# Substitutions in a minibinder against a CHAT domain-containing protein

Target, a CHAT domain-containing protein from Gammaproteobacteria: MDLLFVSANSRKEYIDVEREHRILQTLLDSGQHSLQALPAAEVSDLREALRINQTRRSFDALHFCGHASEEHGLHLRGRGQRTDYLKSGTLRGWLKNAGLGLVVLNACQSLSVAKSIASVVPVVIGTTREVRDIAARQFTRDFYTGLTSGLPVTSAFSGALDKQRPSSTPAYVLLQKSPER

Starting binder, 74 residues: SEEELRYLARAENTIEVIKDDPAQVAVVGGVQYTFKEAKAEAKKQGKSLKRYLADALKRGELEPVQYSEEAARQ

Predicted complex (target, then binder):
């Protein structure tokens, strides 16, 4: 698995993106996987990475760590301390031919973005509600432990959910693109 | 039980995905259901939709929600 890790933090709602990055580094350091990072990602950084991947195929999965909303899509970095927004329809257009089999949106309120890109990405993971930092990192650790151990994506996802506390509403959903008949 | 609470929570997440998007279908025992169809099937069995989906998950019959081009066109 060749993963692109994209992170964008906010001063208003801090996410420990560095701890999540470290978790992925540790899990993907085992020789048959790779990790590339876009920290403090701007809209143009993500656009360019997806454009290049249309031909180079340097990564087959994307993991986003940051903020999202139904109204604005993905929240990315702008100039200075500004937030720039990436609408889900624009992101869908970039993903259509980018060669990704998996997109993980580890961001609160990412469901509308996940639904929008599920038409062009075979597997999308998103959230139905707010996810606390600790729970989000636990999901990342458990999910990618399953994937890097050789589990199918749906088994890795179910295994990660089975490890979440029942009192914490499991926020994660997995969306598949229906196979053509 | 703790396990039962997980089943109910995952059922509720499935409902949240499909309730406002006819292109997203629940998959129970290999059969695709829109939100409206899943509600009708649960009612036919005398269950709330949440209980119907939780029971399916407990039996290993609830698959991930799918984007369906056919359902999207309807």
């Amino acid at each position: 698995m060749d993963l692109l890790f994209v992170s964008a933090n906010s001063r208003k709602e801090y996410i420990d993106v560095e701890r999540e990055h470290r978790i992925l580094q540790t899990l993907l350091d085992s020789g048959q996987h790779s990790l590339q990072a876009l920290p403090a990602a701007e809209v143009s950084d993500l656009r360019e990475a997806l454009r290049i991947n249309q031909t180079r195929r340097s990564f087959d999965a994307l993991h986003f760590c940051g903020h999202a909303s139904e109204e604005h899509g993905l929240h990315l970095r702008g100039r200075g301390q500004r937030t720039d927004y990436l609408k889900s329809g624009t992101l869908r257009g970039w993903l259509k031919n980018a060669g990704l089999g998996l997109v993980v949106l580890n961001a609160c309120q990412s469901l509308s973005v996940a639904k929008s890109i599920a038409s062009v990405v075979p597997v999308v993971i998103g959230t139905t509600r707010e996810v606390r930092d600790i729970a989000a990192r636990q999901f990342t650790r458990d999910f990618y432990t399953g994937l890097t151990s050789g589990l199918p994506v749906t088994s890795a996802f179910s295994g990660a959910l089975d490890k979440q506390r029942p009192s914490s509403t499991p926020a994660y959903v997995l969306l598949q693109k229906s196979p053509e008949r | 039980s703790e396990e039962e609470l997980r089943y109910l929570a995952r059922a509720e997440n499935t409902i949240e995905v499909i309730k406002d998007d006819p292109a997203q279908v629940a998959v129970v025992g290999g059969v695709q259901y829109t939100f409206k169809e899943a509600k009708a099937e649960a009612k036919k069995q005398g269950k709330s939709l949440k209980r119907y989906l939780a029971d399916a998950l407990k039996r290993g019959e609830l698959e991930p929600v799918q984007y369906s081009e056919e359902a999207a066109r309807q």

The site centred on a target strand, Y172 to K177, with the helix bearing K115 and A118 and the loops bearing T128 and P166 nearby. The binder's first helix ran from target P166 past D162 and T128 to K115, while binder residues 64 to 67 lay along the strand.

All structures and binding outcomes here were computed rather than measured. Each step made one substitution in the baseline, the best design up to that point.

## Step 1: N13D

N13, in the binder's first helix, hydrogen-bonded to target T128 and the backbone of P170, and packed against T128 and V173. Predicted binding after N13D was far worse than that of the baseline.

No reliable pose emerged. Aspartate has nearly the shape of asparagine but carries a charge, which was probably costly to bury beside V173 and a backbone carbonyl.

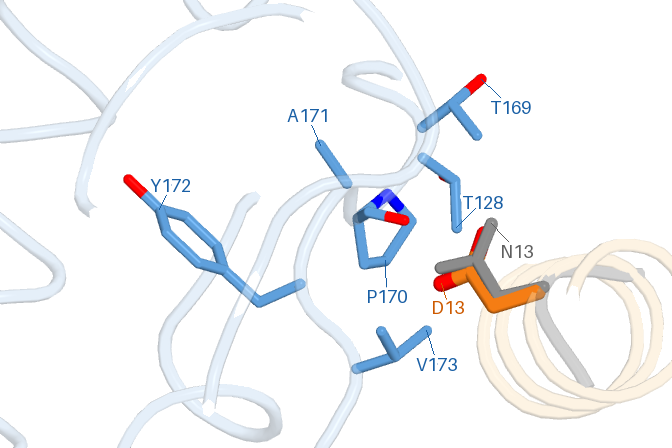
N13D overlaid on the earlier pose near target T128, P170 and V173, with the old side chain gray, the new one orange and target residues blue. In every panel, a dashed line is a polar contact in that particular model; the text goes by what most predictions agree on, which may be fewer bonds.

## Step 2: E16D

Binder E16, a turn further along the helix, rested against target T128. In silico, shortening it to aspartate left affinity about the same, and the baseline was kept.

D16 traded that packing for a salt bridge with target R129. Exposed salt bridges compete with water, so this one may only have offset the lost contact.

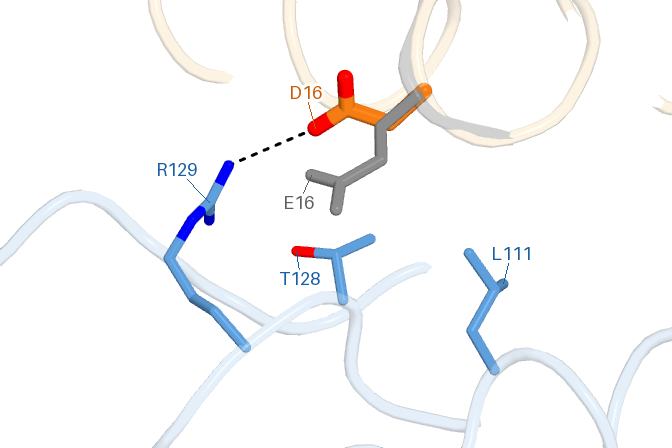
E16D beside target L111, T128 and R129.

## Step 3: V31R

V31, on the binder's second strand, had no lasting contact with the target. With V31R, predicted binding went up, and the variant became the baseline.

R31 made no lasting contact either, so the interface did not explain the gain. An effect on the binder's own fold or surface charge was possible.

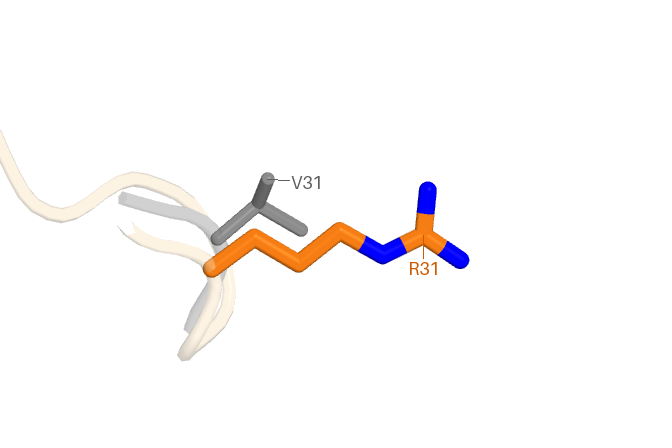
V31R, with no target residue close enough to draw.

## Step 4: Q66H

Binder Q66, in the loop running along the target strand, packed against target S178. Once Q66H was made, the modelled interaction was weakened.

H66 leaned on target Q176 instead, and binder E69 came close to target E180. The stiffer ring may have shifted the loop, bringing these like charges together.

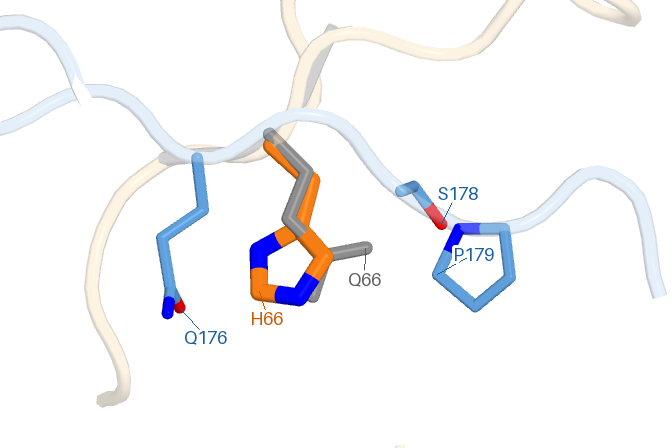
Q66H among target Q176, S178 and P179.

## Step 5: E16L

This step replaced binder E16, which lay against target T128, with leucine. The variant was predicted to bind far worse than the baseline.

Its position on the target was uncertain. Leucine's forked, nonpolar end may have sat poorly beside the polar T128 and R129, though no contacts were available to confirm this.

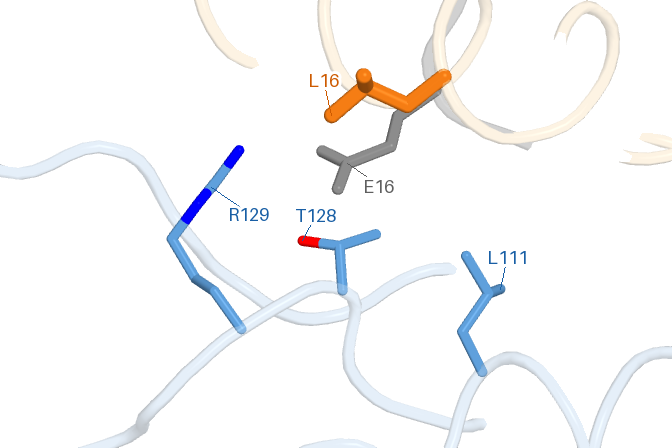
E16L overlaid on the earlier pose near target L111, T128 and R129.

## Step 6: S48T

S48 sat in a binder loop with no persistent target contact. By computation, S48T should lower affinity.

T48 also stayed off the target, but binder Q24 lost its packing on target K115. The extra methyl might have disturbed the binder's fold, although the contacts showed no direct link.

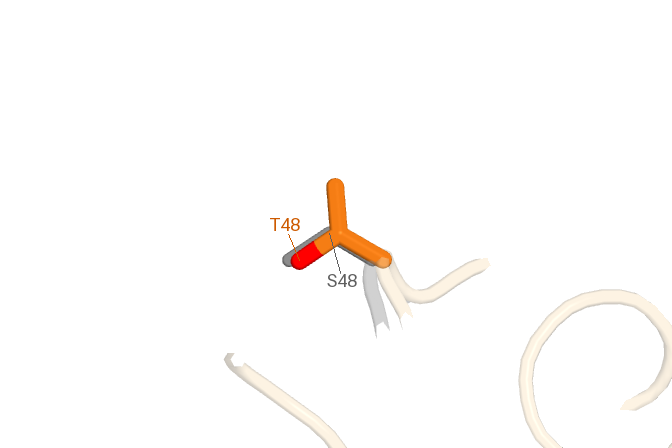
S48T, with no target residue within drawing range.

## Step 7: V17F

V17, in the binder's first helix, nestled against target K115, V173 and L175, and its backbone hydrogen-bonded to K115. V17F sent predicted binding sharply down.

The complex could not be modelled with confidence. Valine probably filled this largely hydrophobic hollow already, leaving no room for a phenyl ring.

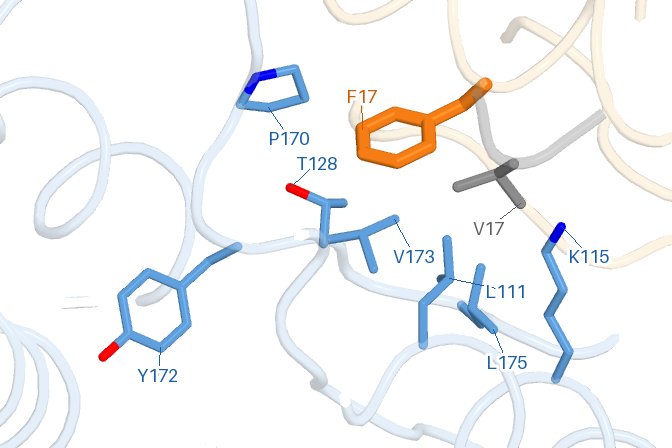
V17F with target residues including L111, K115, V173 and L175.

## Step 8: A9N

Binder A9, also in the first helix, only grazed target T169 and P170. With asparagine there, the predicted interaction was undermined.

N9 packed on T169, but hydrogen bonds were lost from binder R6 to the target Q164 backbone and from binder N13 to target T128. The larger side chain may have wedged the helix away, gaining a contact at its neighbours' expense.

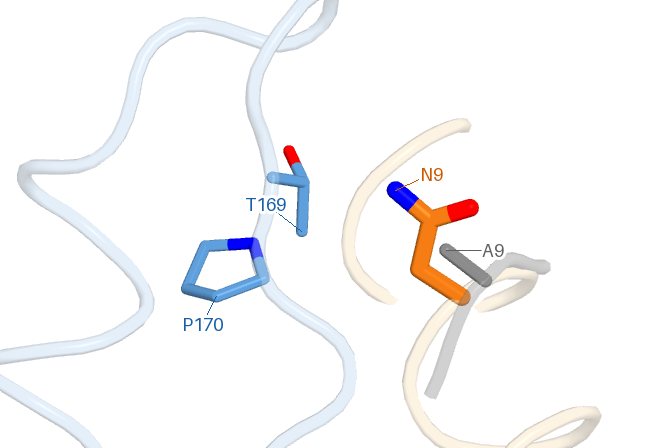
A9N next to target T169 and P170.

## Step 9: V65W

Binder V65, in the loop along the target strand, made a backbone-to-backbone hydrogen bond with target Q176. Computed binding after V65W fell far below the baseline's.

No dependable pose was found. Backbone pairing needs the chains to lie close, and tryptophan's bulk plausibly prevented that.

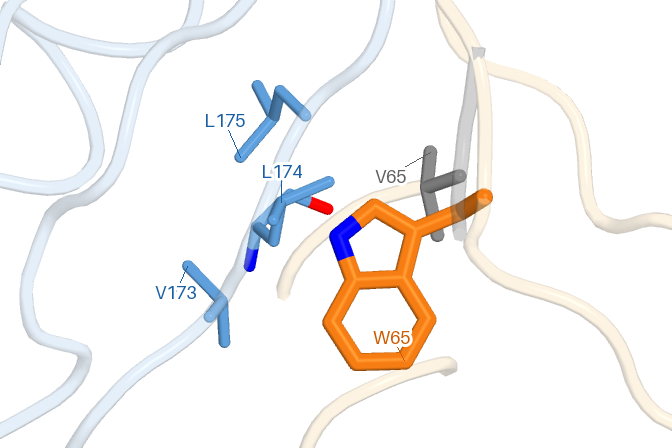
V65W beside target V173, L174 and L175.

## Step 10: D21W

D21, in the loop after the binder's first helix, lay against target K115. In silico, D21W should greatly reduce affinity.

The variant had no well-defined placement. Swapping a small acid for a large aromatic removed a charge complementary to the lysine and may also have strained the loop.

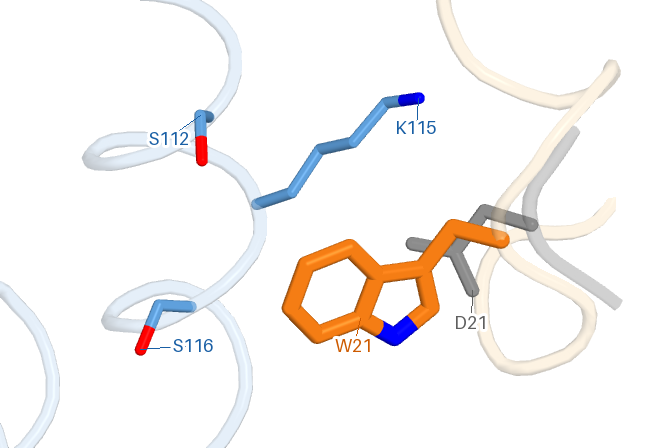
D21W near target S112, K115 and S116.

## Step 11: Q24E

Q24, in the same binder loop, also packed on target K115. For Q24E, predicted binding was far down against the baseline.

Again the pose was uncertain. An acid near a lysine can look attractive, but target A118 and L175 were also close, and these nonpolar neighbours probably made a poor setting for a carboxylate.

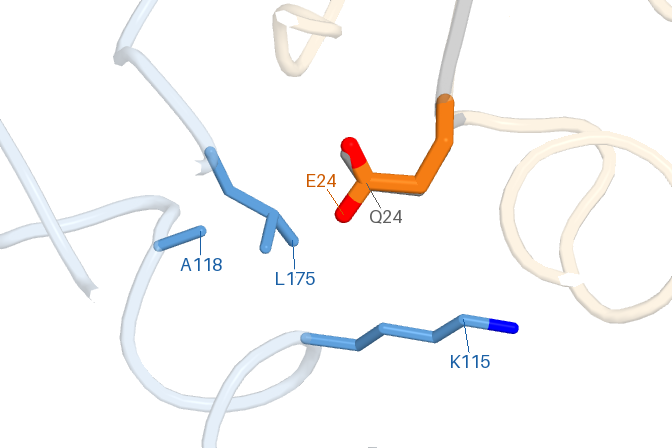
Q24E overlaid on the earlier pose near target K115, A118 and L175.

## Step 12: D21E

Here binder D21, still resting on target K115, was lengthened to glutamate. The modelled interaction was weakened as a result.

E21 hardly reached K115, and binder R10 lost a hydrogen bond to target S158. Since the charge was unchanged, this result and D21W together suggested that the position needed a short side chain.

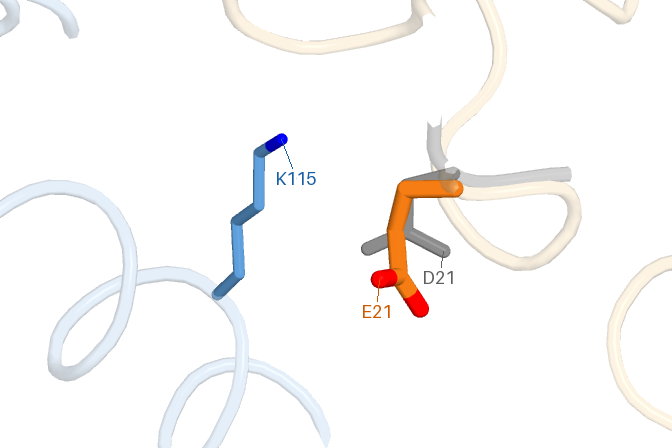
D21E beside target K115.

## Step 13: E2F

E2, at the start of the binder's first helix, packed against target P166. Binding after E2F was predicted to be far worse than the baseline's.

No trustworthy pose was obtained, leaving the cause unclear. Aromatic rings often stack well on proline, but glutamate suits an exposed helix N-terminus, and losing it may have mattered more.

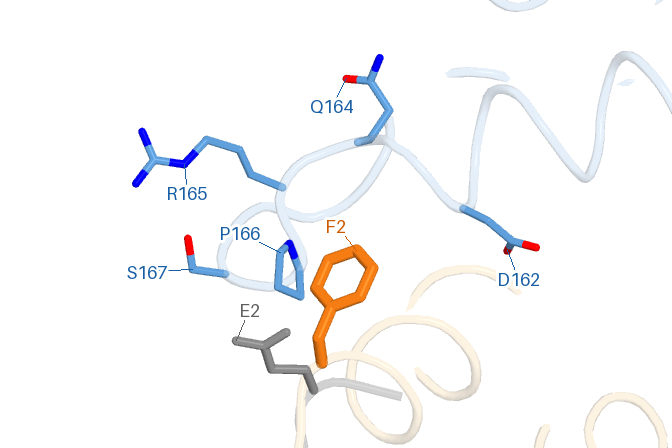
E2F overlaid on the earlier pose near target D162, R165 and P166.

## Step 14: Q24F

Binder Q24, the loop residue against target K115, was changed to phenylalanine. In silico, Q24F raised affinity greatly, and it joined V31R in the baseline.

F24 packed on both K115 and A118, and binder D21 gained a salt bridge with K115. The ring probably covered A118 and the hydrocarbon stem of the lysine, steadying its charged tip for D21. A preference for nonpolar surface here would also account for Q24E.

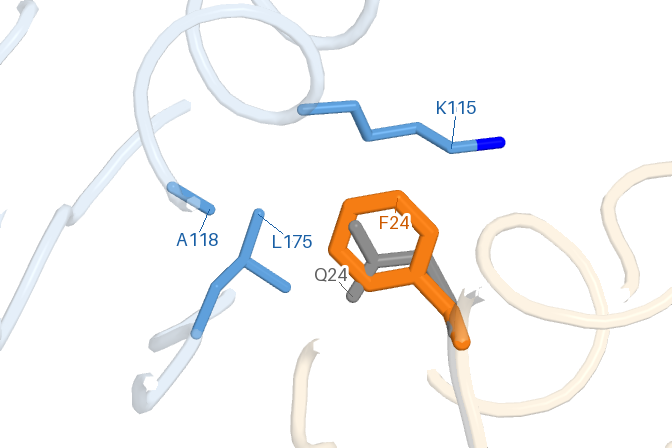
Q24F with target K115, A118 and L175.

## Step 15: E16M

Binder E16, still packed on target T128, was replaced by methionine. Predicted binding was flat, so the substitution was not carried forward.

M16 kept the T128 contact. With aspartate and methionine both tolerated, neither charge nor length seemed essential. Leucine's difficulty may have been its branched, greasy bulk, which the slender, flexible methionine avoided.

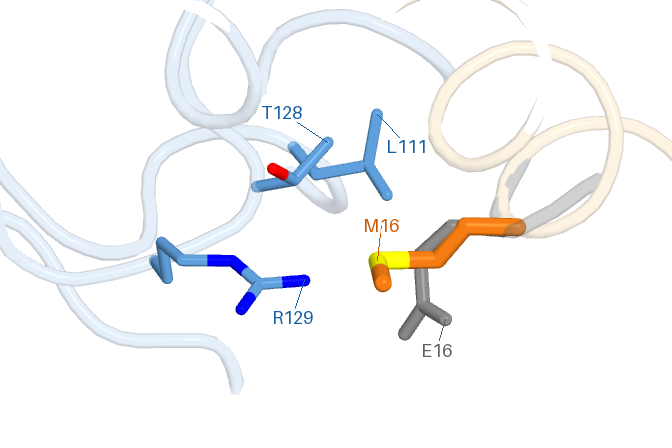
E16M beside target L111, T128 and R129.

## Step 16: N13M

By now binder N13 hydrogen-bonded to target T128, R129 and the backbones of P170 and Y172, and packed on T128 and V173. Once N13M was made, the predicted interaction was preserved at about baseline strength, and N13 was retained.

M13 packed on T128, P170 and V173 without those hydrogen bonds, and binder Q66 lost its hydrogen bond to target S178. Nonpolar packing apparently compensated, which suggested that N13D had suffered from its charge more than from missing bonds.

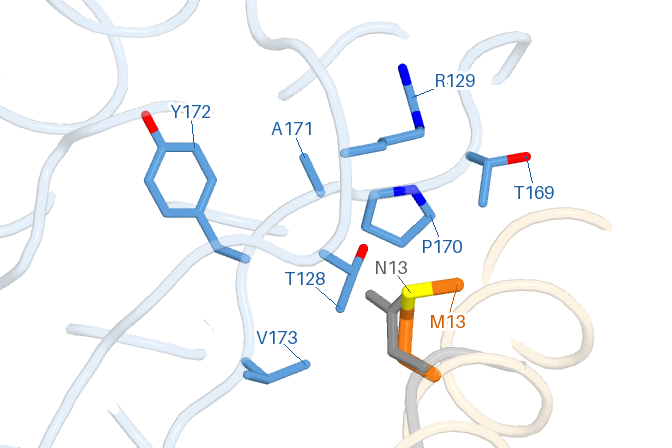
N13M among target residues including T128, R129, P170 and V173.

## Step 17: R6S

R6, in the binder's first helix, hydrogen-bonded to the backbones of target D162 and Q164 and packed on D162. Computed binding after R6S was on par with the baseline, which stayed in place.

S6 merely brushed target P170, while binder V17 gained packing on target L111. Either the arginine's bonds were worth little or the new packing made up for them.

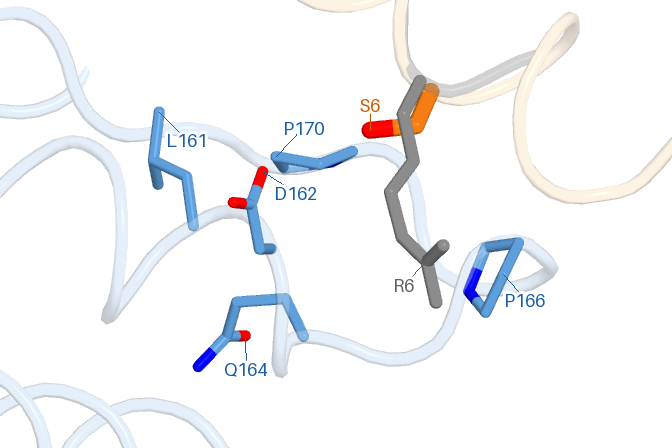
R6S near target D162, Q164, P166 and P170.

## The final design and what the target wants

The best design overall, V31R/Q24F, had a confidently modelled interface and was predicted to bind far better than the starting binder.

Final sequence: SEEELRYLARAENTIEVIKDDPAFVAVVGGRQYTFKEAKAEAKKQGKSLKRYLADALKRGELEPVQYSEEAARQ

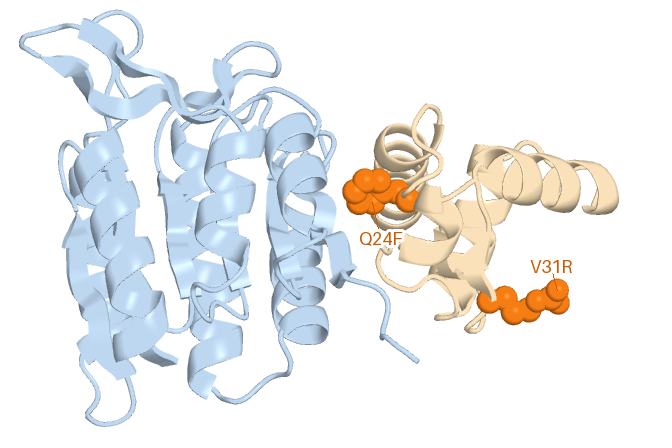
The whole final complex, with the target pale blue, the binder pale orange and the V31R/Q24F side chains as orange spheres.

The predictions favored a binder that surrounded target K115 with complementary groups: a compact hydrophobic V17 against V173 and L175, an aromatic F24 reaching A118, and a short acidic D21 for the lysine's charge. They disfavored an aromatic at 17, longer side chains at 21 and an acid at 24.

Along the binder's first helix, they favored glutamate over phenylalanine at 2, a small residue at 9, and a neutral one at 13, either asparagine or methionine. Position 16 accepted glutamate, aspartate or methionine, but not leucine, and R6 could give way to serine. Binder R10 formed a salt bridge with target D162 but was never varied.

At the target strand, binder V65 and Y67 supplied backbone pairing with Q176 and S178, with valine preferred to tryptophan at 65 and glutamine to histidine at 66. Away from the interface, R31 and S48 were favored for reasons the contacts did not reveal. The main things to avoid, by these predictions, were added bulk where the fit was already close and negative charge against the target's nonpolar patches.